# Shaping an antibody interface against ribosomal protein L31

The target is a putative 60S ribosomal protein L31 from Oxymonadida. The site lies on its lysine- and arginine-rich N-terminal loop and on strand, helix and loop residues further along the chain.

Target sequence: MVKGTAQPKKKIQRRDKGPKAIELTIHLHKALHDTQFKKRANRAIKTIRGRAKKLLRTRDVRIDPQVNGYVWKNGIRNVPNRIRVRFERKINDKEDAKDKYFVEVKFLDVKSFHNLKSKRAEVSSK

The binder is an antibody Fv, numbered sequentially along each chain.

Starting design: VH: EVKLEESGGGLVQPGGSMKLSCVASGFSFGPYEMNWVRQSPEKGLDWVAEIEDLDGEEVTHYAESVKGRFTISRDDSKNSVYLQMNNLRPEDTGIYYCTPEGYDDSYWGQGTLVTVSA VL: DVVMTQTPLSLPVSLGDQASISCRSSQSLYLSKGYTFLHWFLQKPGQSPKLLIYKVSNRDSGVPERFSGSGSGTDFTLKISRVEAEDLGVYFCSQSSYSPITFGGGTKLEIK

Folding the sequences together gives this model.
Amino acid sequence: MVKGTAQPKKKIQRRDKGPKAIELTIHLHKALHDTQFKKRANRAIKTIRGRAKKLLRTRDVRIDPQVNGYVWKNGIRNVPNRIRVRFERKINDKEDAKDKYFVEVKFLDVKSFHNLKSKRAEVSSK
Amino acid sequence: EVKLEESGGGLVQPGGSMKLSCVASGFSFGPYEMNWVRQSPEKGLDWVAEIEDLDGEEVTHYAESVKGRFTISRDDSKNSVYLQMNNLRPEDTGIYYCTPEGYDDSYWGQGTLVTVSA
Amino acid sequence: DVVMTQTPLSLPVSLGDQASISCRSSQSLYLSKGYTFLHWFLQKPGQSPKLLIYKVSNRDSGVPERFSGSGSGTDFTLKISRVEAEDLGVYFCSQSSYSPITFGGGTKLEIK
């Protein structure tokens, strides 16, 4: 094989692979341990948002209403201990978007959290 | 120099088990998505499984044909990825490759042959 | 899963001929500007696949200029302007726009 251009050095570089979806369980009770009762629901939403930002590397996180509904279902003080969510990373089509991707956070209604591990899922189309 | 080395293949009877290993040198694969892909004359190139560590969250995905029978895992301290294969079937026969991506940075090792035959 | 269909399955050529290989996907691989993850590999006898072209038309480092890729959406083409003996083998297209990664069935480039 004959080179036509300068070869890049060495290491495999991580490449942007586009859309991605993952399903995971977020353990809200640990995040809320020292949180005043009146602040728990808002702190839970911030925890979910923060997890999505970190895992999928975007600041543009959009929480689906069903997630908010589940977190608040028993009032501000009685936030569920766990939530199963799907994080869906999609390409941001806005011309002047600061972030290449945005993440939608969707609620997964499960009967049990037993043995649910984090797994890759299909990105839903619109 | 980037190098991937698959090992652990061999001959196994149907219903048997086998564990494949892949060791990388010349880069740290810890932050990358790692895949197992197999090749056979009948089916060509056939994706098997993927694993990624997203900031401490280990995320996996399996082909439907291997779900429940195969388990992908990784050990970042050894720069290695593994494929535990249980309840093997003749259709699992092929050369198994581990590969980080299918992009401009994609590299393939020499593969390890798995033969499932009575 | 995205199905990748390659044609022809076998392509006999004489050295010096132009070769053209087609790859078609079951859905558009276009995600946004500059984000169409369609790739081409060459597997020579007894070897593992090697990347030739990434993202439709970009040659990998060290790939000769006689290899070119083109296409968009669902239809993609690899061309070899003048086939040399070292170009013989099996060519695969693959897509990574969507999970899981999927591959074409291969095209064997061989001497007439």

All structures and effects here come from computational prediction, not measurement. Each step mutates the best design so far and is compared with it.

## The heavy-chain loops and their light-chain neighbours

In step 1, if the binder is given heavy-chain p.Gly26Tyr/p.Pro100Arg and light-chain p.Ser99Arg, it is predicted to bind worse. Heavy-chain Pro100 originally packs against target Ile12, while the glycine only grazes target Lys11 and the serine grazes Arg120 and Glu122. The variant cannot be placed reliably, so its contacts are unknown. Adding arginines opposite a basic surface may be unfavourable.

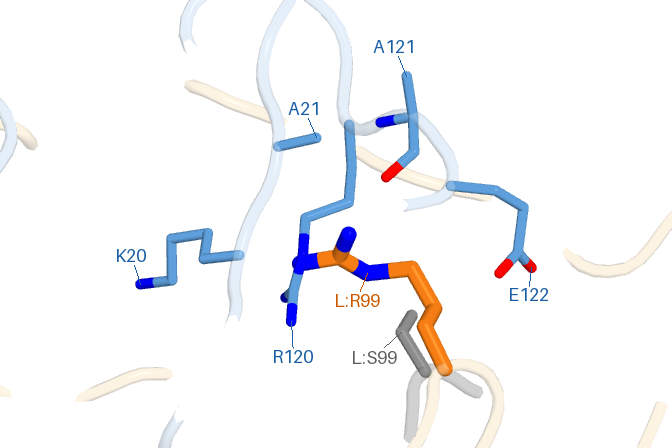
Light-chain p.Ser99Arg near target Arg120 and Glu122, with the old side chain gray, the new one orange and target residues blue. Here and below, any dashes link polar atoms that lie close in one sampled model; the text counts only contacts that most of the models share.

The heavy-chain p.Glu101Tyr/p.Tyr103Glu/p.Tyr107Met variant of step 2 is a weaker predicted binder. Before mutation, these CDR-H3 residues respectively brush target Lys17, brush Arg15 and pack on Ile12. No dependable pose emerges afterwards. Losing the ring against Ile12 could matter, but the three effects cannot be separated.

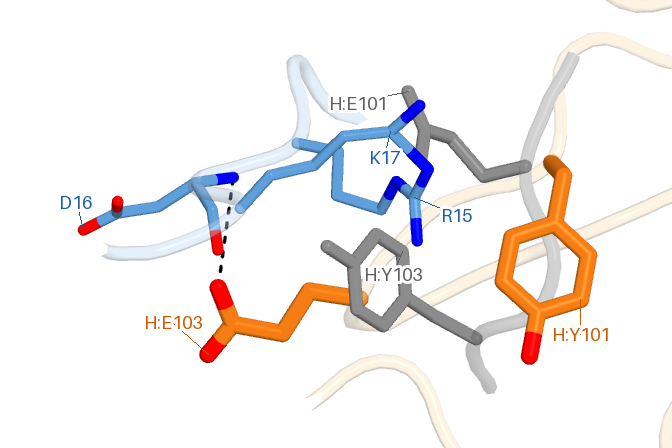
Heavy-chain p.Glu101Tyr/p.Tyr103Glu with target Arg15, Asp16 and Lys17.

In step 3, heavy-chain p.Phe27Gln/p.Leu54Phe with light-chain p.Tyr35Arg yields a binder expected to grip less firmly. The phenylalanine lies against target Ile12 and the leucine against Ile22, while the tyrosine packs on target Asp16 and Lys100 and hydrogen-bonds to the latter. The new arrangement is uncertain; disturbed hydrophobic packing and added positive charge are both plausible causes.

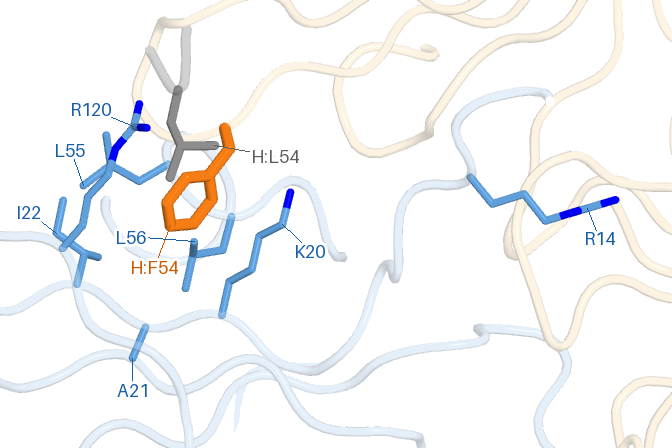
Heavy-chain p.Leu54Phe with target Lys20, Ile22 and Leu55.

Predicted binding after step 4, heavy-chain p.Leu54Ile/p.Glu57Met with light-chain p.Ser96His, is reduced, and the pose is unresolved. In CDR-H2, Glu57 forms a salt bridge with target Arg51 and a hydrogen bond with Ser118, and methionine cannot replace that charge. Isoleucine also changes the shape offered to target Ile22, and histidine adds bulk where serine just reaches target Lys17.

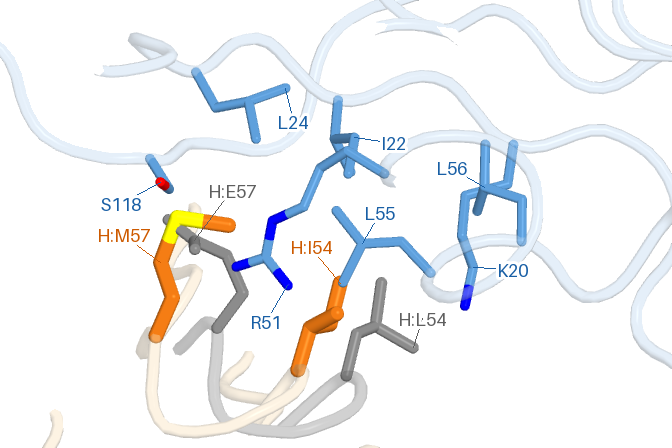
Heavy-chain p.Leu54Ile/p.Glu57Met with target Ile22, Arg51 and Ser118.

The step 5 mutant, heavy-chain p.Glu101Lys/p.Tyr103Asp with light-chain p.Lys33Asn, shows enhanced binding in the model. Heavy-chain position 101 goes from grazing target Lys17 to packing on Arg15, and position 103 from grazing Arg15 to packing on Gln13. The asparagine lightly touches target Lys17, where the lysine had no steady partner.

The pose also shifts. Hydrogen bonds appear between the backbones of heavy-chain Thr60 and target Ser118, and between light-chain Ser32 and target Tyr101. Heavy-chain Glu33 loses its salt bridge to target Lys17, and light-chain Leu31 its packing on target Pro19 and Ile91. Closer CDR-H3 contact may explain the gain, and all three mutations are carried forward.

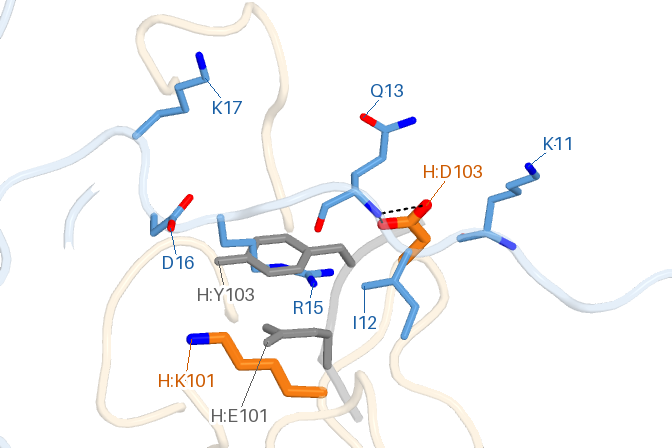
Heavy-chain p.Glu101Lys/p.Tyr103Asp with target Gln13, Arg15 and Lys17.

## Around the target's N-terminal loop and Ile22

In step 6, heavy-chain p.Asp104Thr with light-chain p.Leu31Gly/p.Ser61Arg appears highly detrimental to predicted binding. The original residues make only glancing contacts, with target Lys10, Arg15 and Met1 respectively, which do not explain why the variant lacks a reliable pose. Removing an acid and adding a base may hurt near this positive loop.

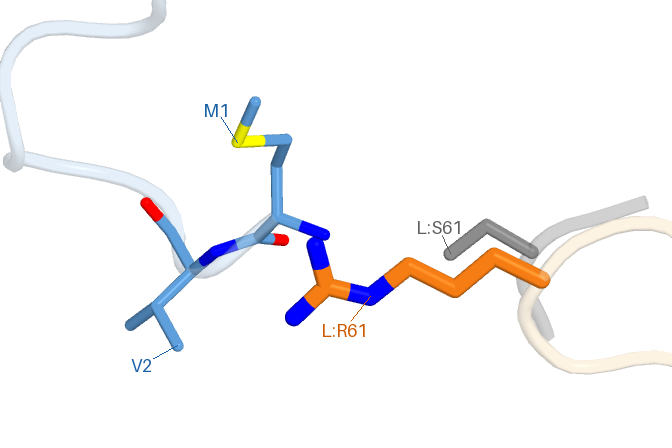
Light-chain p.Ser61Arg with target Met1 and Val2.

If the binder is given heavy-chain p.Asp103Ser alone, in step 7, it is expected to bind worse. Aspartate packs against target Gln13, whereas the smaller serine hardly reaches it. This isolated change suggests that aspartate's size, its charge or both suit this basic stretch.

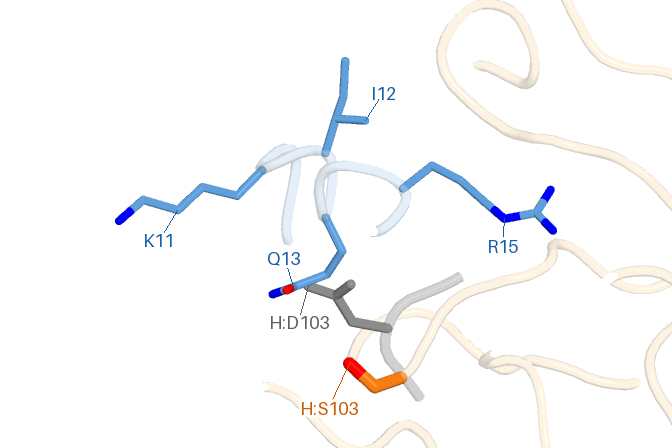
Heavy-chain p.Asp103Ser with target Gln13 and Arg15.

The heavy-chain p.Ser28Asp/p.Leu54Asn variant of step 8 is predicted to be a much weaker binder, with no trustworthy placement. The serine has no lasting target contact, but the leucine packs on target Ile22. A polar amide is a poor partner for that hydrophobic side chain, making it the likelier cause.

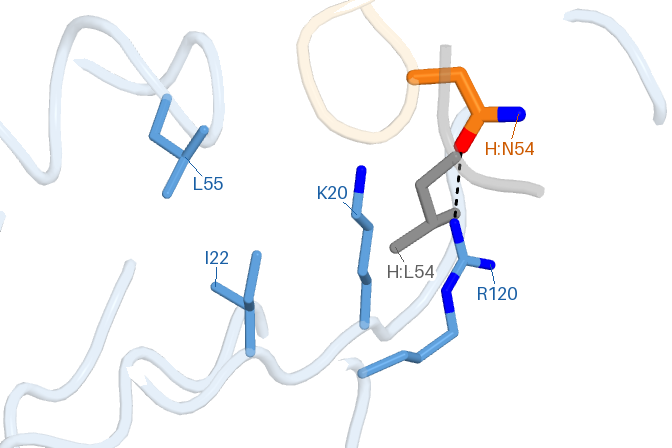
Heavy-chain p.Leu54Asn with target Lys20, Ile22 and Leu55.

In step 9, heavy-chain p.Asp103Thr with light-chain p.Ser32Ala/p.Ser99His yields a binder modelled to grip far less firmly. The aspartate rests on target Gln13, light-chain Ser32 hydrogen-bonds to target Tyr101, and light-chain Ser99 packs on and hydrogen-bonds to target Arg120. The variant's pose is indeterminate. The loss agrees with step 7, although the light-chain mutations may contribute too.

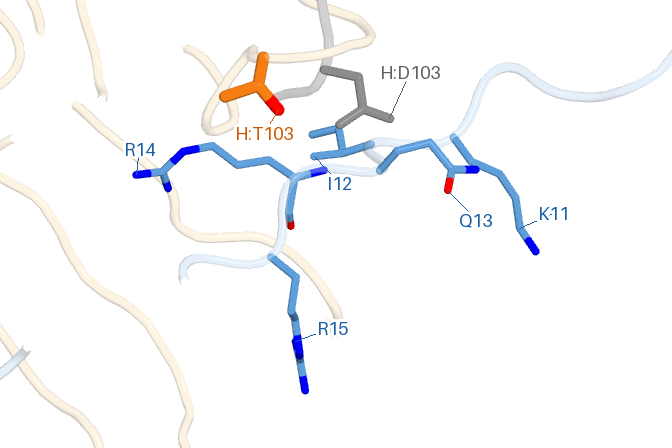
Heavy-chain p.Asp103Thr with target Gln13, Arg14 and Arg15.

## CDR-L1, CDR-H1 and CDR-H2

Predicted binding after step 10, light-chain p.Ser32Gly, is improved. The serine's hydrogen bond to target Tyr101 disappears, and glycine makes no steady contact. As the pose shifts, heavy-chain Val2 packs on target Ile12 and heavy-chain Asp103 stops packing on target Gln13. These contacts do not readily explain the gain; glycine's backbone freedom may let CDR-L1 settle better. The mutation is kept.

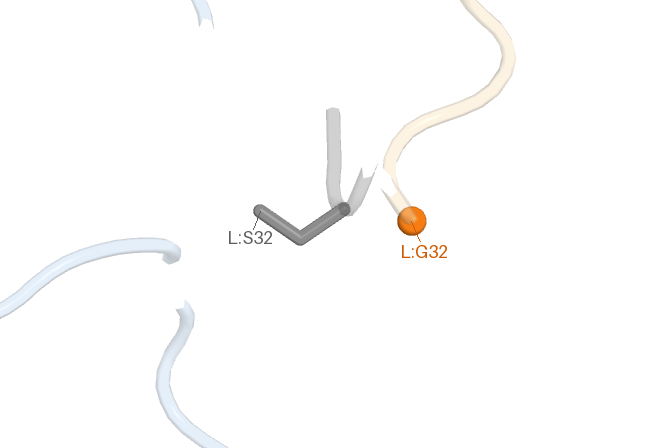
Light-chain p.Ser32Gly, with no target residue close enough to draw.

The step 11 mutant, heavy-chain p.Phe27Thr with light-chain p.Tyr35Ile, has greatly diminished binding in the model. The phenylalanine packs on target Ile12 and the tyrosine, by now, on target Lys17. No firm pose is found for the replacements. Threonine probably covers Ile12 poorly, and isoleucine offers nothing to the lysine's charge.

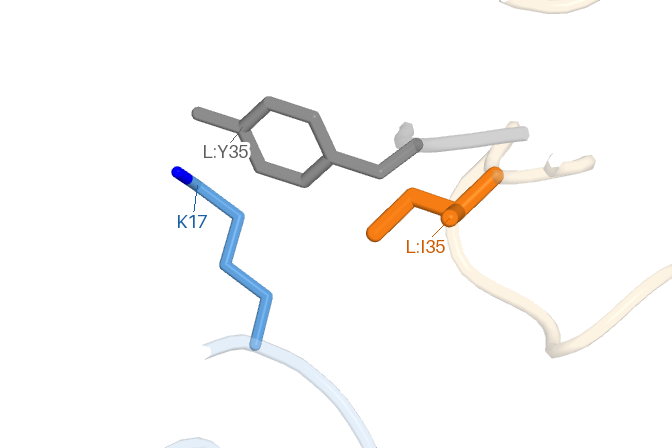
Light-chain p.Tyr35Ile with target Lys17.

In step 12, heavy-chain p.Glu57His appears highly detrimental to predicted binding. Glutamate packs on target Leu24, Leu55 and Ser118, hydrogen-bonds to Ser118 and pairs with Arg51. Histidine alone is enough to leave the complex without a credible pose. Together with the methionine of step 4, this suggests a need for a slender side chain with an acidic tip.

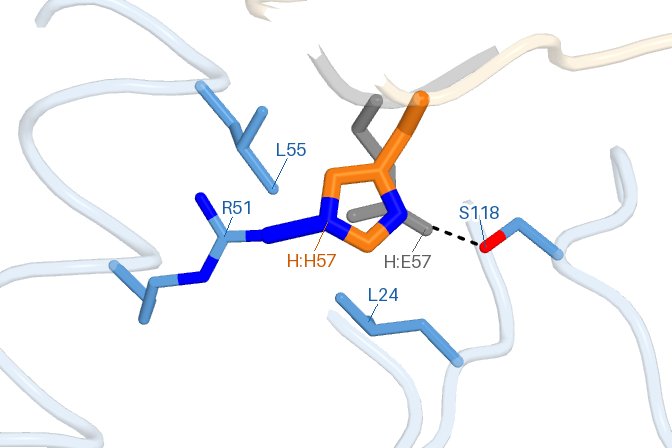
Heavy-chain p.Glu57His with target Leu24, Arg51, Leu55 and Ser118.

If the binder is given heavy-chain p.Gly26Pro/p.Phe27Arg/p.Leu54Phe, in step 13, it is expected to bind far worse. The glycine has no stable contact, though proline would stiffen CDR-H1. The other mutations again replace the partners of target Ile12 and Ile22, and the pose becomes uncertain. Poorer packing is a reasonable inference, but no single mutation can be blamed.

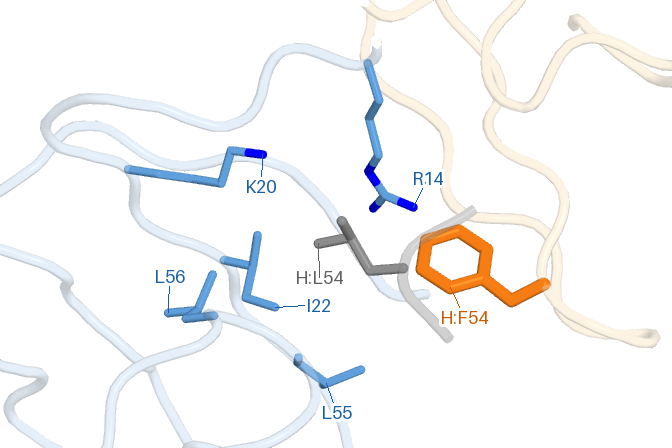
Heavy-chain p.Leu54Phe with target Arg14, Ile22 and Leu55.

The step 14 variant, heavy-chain p.Ser28Thr with light-chain p.Tyr35Asp, is a stronger predicted binder. Neither serine nor threonine holds a target contact, but the aspartate turns the tyrosine's packing on target Lys17 into a salt bridge. The backbone of heavy-chain Gly102 gains a hydrogen bond to target Arg15, while light-chain Lys55 comes near the like-charged target Lys17. Charge pairing, which neither arginine nor isoleucine could offer, is the likely explanation, although it is not tested alone. Both mutations are retained.

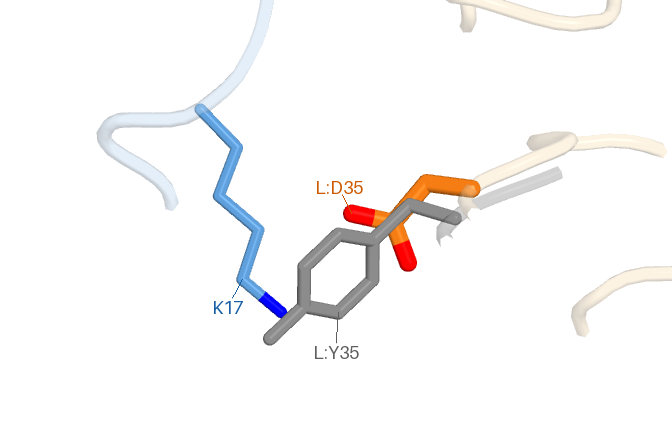
Light-chain p.Tyr35Asp with target Lys17.

In step 15, heavy-chain p.Phe29Ile yields a binder predicted to grip about as firmly. Neither side chain touches the target consistently, which may be why this hydrophobic exchange is tolerated. The best design so far keeps its phenylalanine.

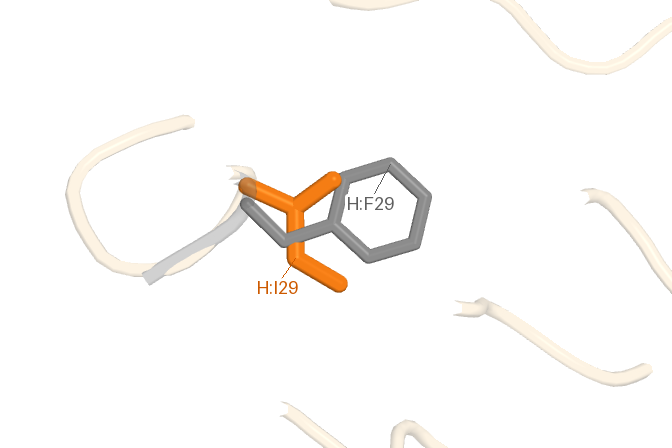
Heavy-chain p.Phe29Ile, with no target residue near enough to show.

Predicted binding after step 16, heavy-chain p.Glu58Val with light-chain p.Leu31Val/p.Asp60Ala, is improved. Light-chain Leu31 only skims target Gly18, Pro19 and Ile91, whereas valine packs on Gly18 and Pro19 and hydrogen-bonds through its backbone to target Tyr101. Heavy-chain position 58 grazes target Ser118 either way. The alanine gives up a salt bridge to target Lys10, and heavy-chain Asp55 and Val59 lose packing on target Lys54 and Arg120, respectively. A snugger CDR-L1 may outweigh these losses, and all three mutations are adopted.

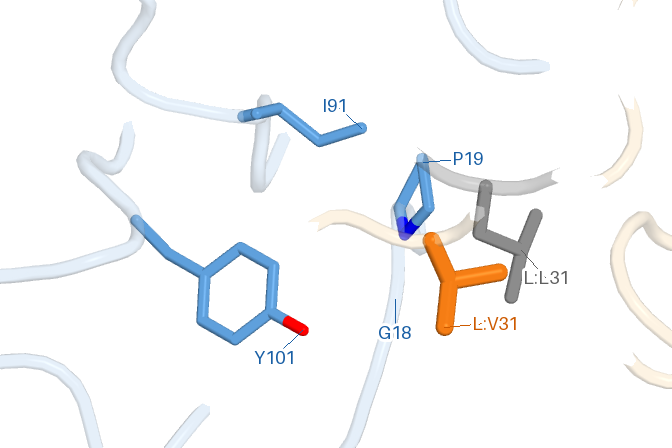
Light-chain p.Leu31Val with target Gly18, Pro19, Ile91 and Tyr101.

## The whole interface

The best design overall combines steps 5, 10, 14 and 16. It is predicted to bind far better than the starting design, with a confidently modelled interface.

Final design: VH: EVKLEESGGGLVQPGGSMKLSCVASGFTFGPYEMNWVRQSPEKGLDWVAEIEDLDGEVVTHYAESVKGRFTISRDDSKNSVYLQMNNLRPEDTGIYYCTPKGDDDSYWGQGTLVTVSA VL: DVVMTQTPLSLPVSLGDQASISCRSSQSLYVGNGDTFLHWFLQKPGQSPKLLIYKVSNRASGVPERFSGSGSGTDFTLKISRVEAEDLGVYFCSQSSYSPITFGGGTKLEIK

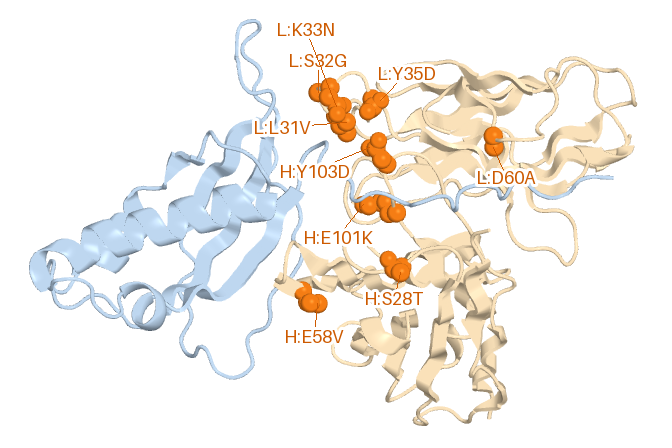
The final complex, with the target pale blue, the binder pale orange and side chains that differ from the start as orange spheres.

The predictions favour acids placed against the target's basic residues. Heavy-chain Glu57, facing target Arg51, has the clearest support, followed by heavy-chain Asp103, which ends up paired with target Lys17 alongside light-chain Asp35. Heavy-chain Glu33, Glu50 and Glu52 engage target Arg120, and heavy-chain Asp55 meets target Arg14 and Arg57, though none of these four is varied.

They also favour keeping hydrophobic cover: heavy-chain Phe27, Tyr32, Pro100 and Tyr107 on target Ile12, and heavy-chain Leu54 and Val59 on target Ile22. In CDR-L1, they prefer glycine at position 32 and, less certainly, a compact valine at 31.

The changes to avoid are replacing heavy-chain Glu57 or Asp103 and, on the evidence of combined mutations, altering heavy-chain Phe27 or Leu54 or adding arginines. Charge is not the whole rule, however, since the favoured design gains heavy-chain Lys101 and gives up light-chain Asp60.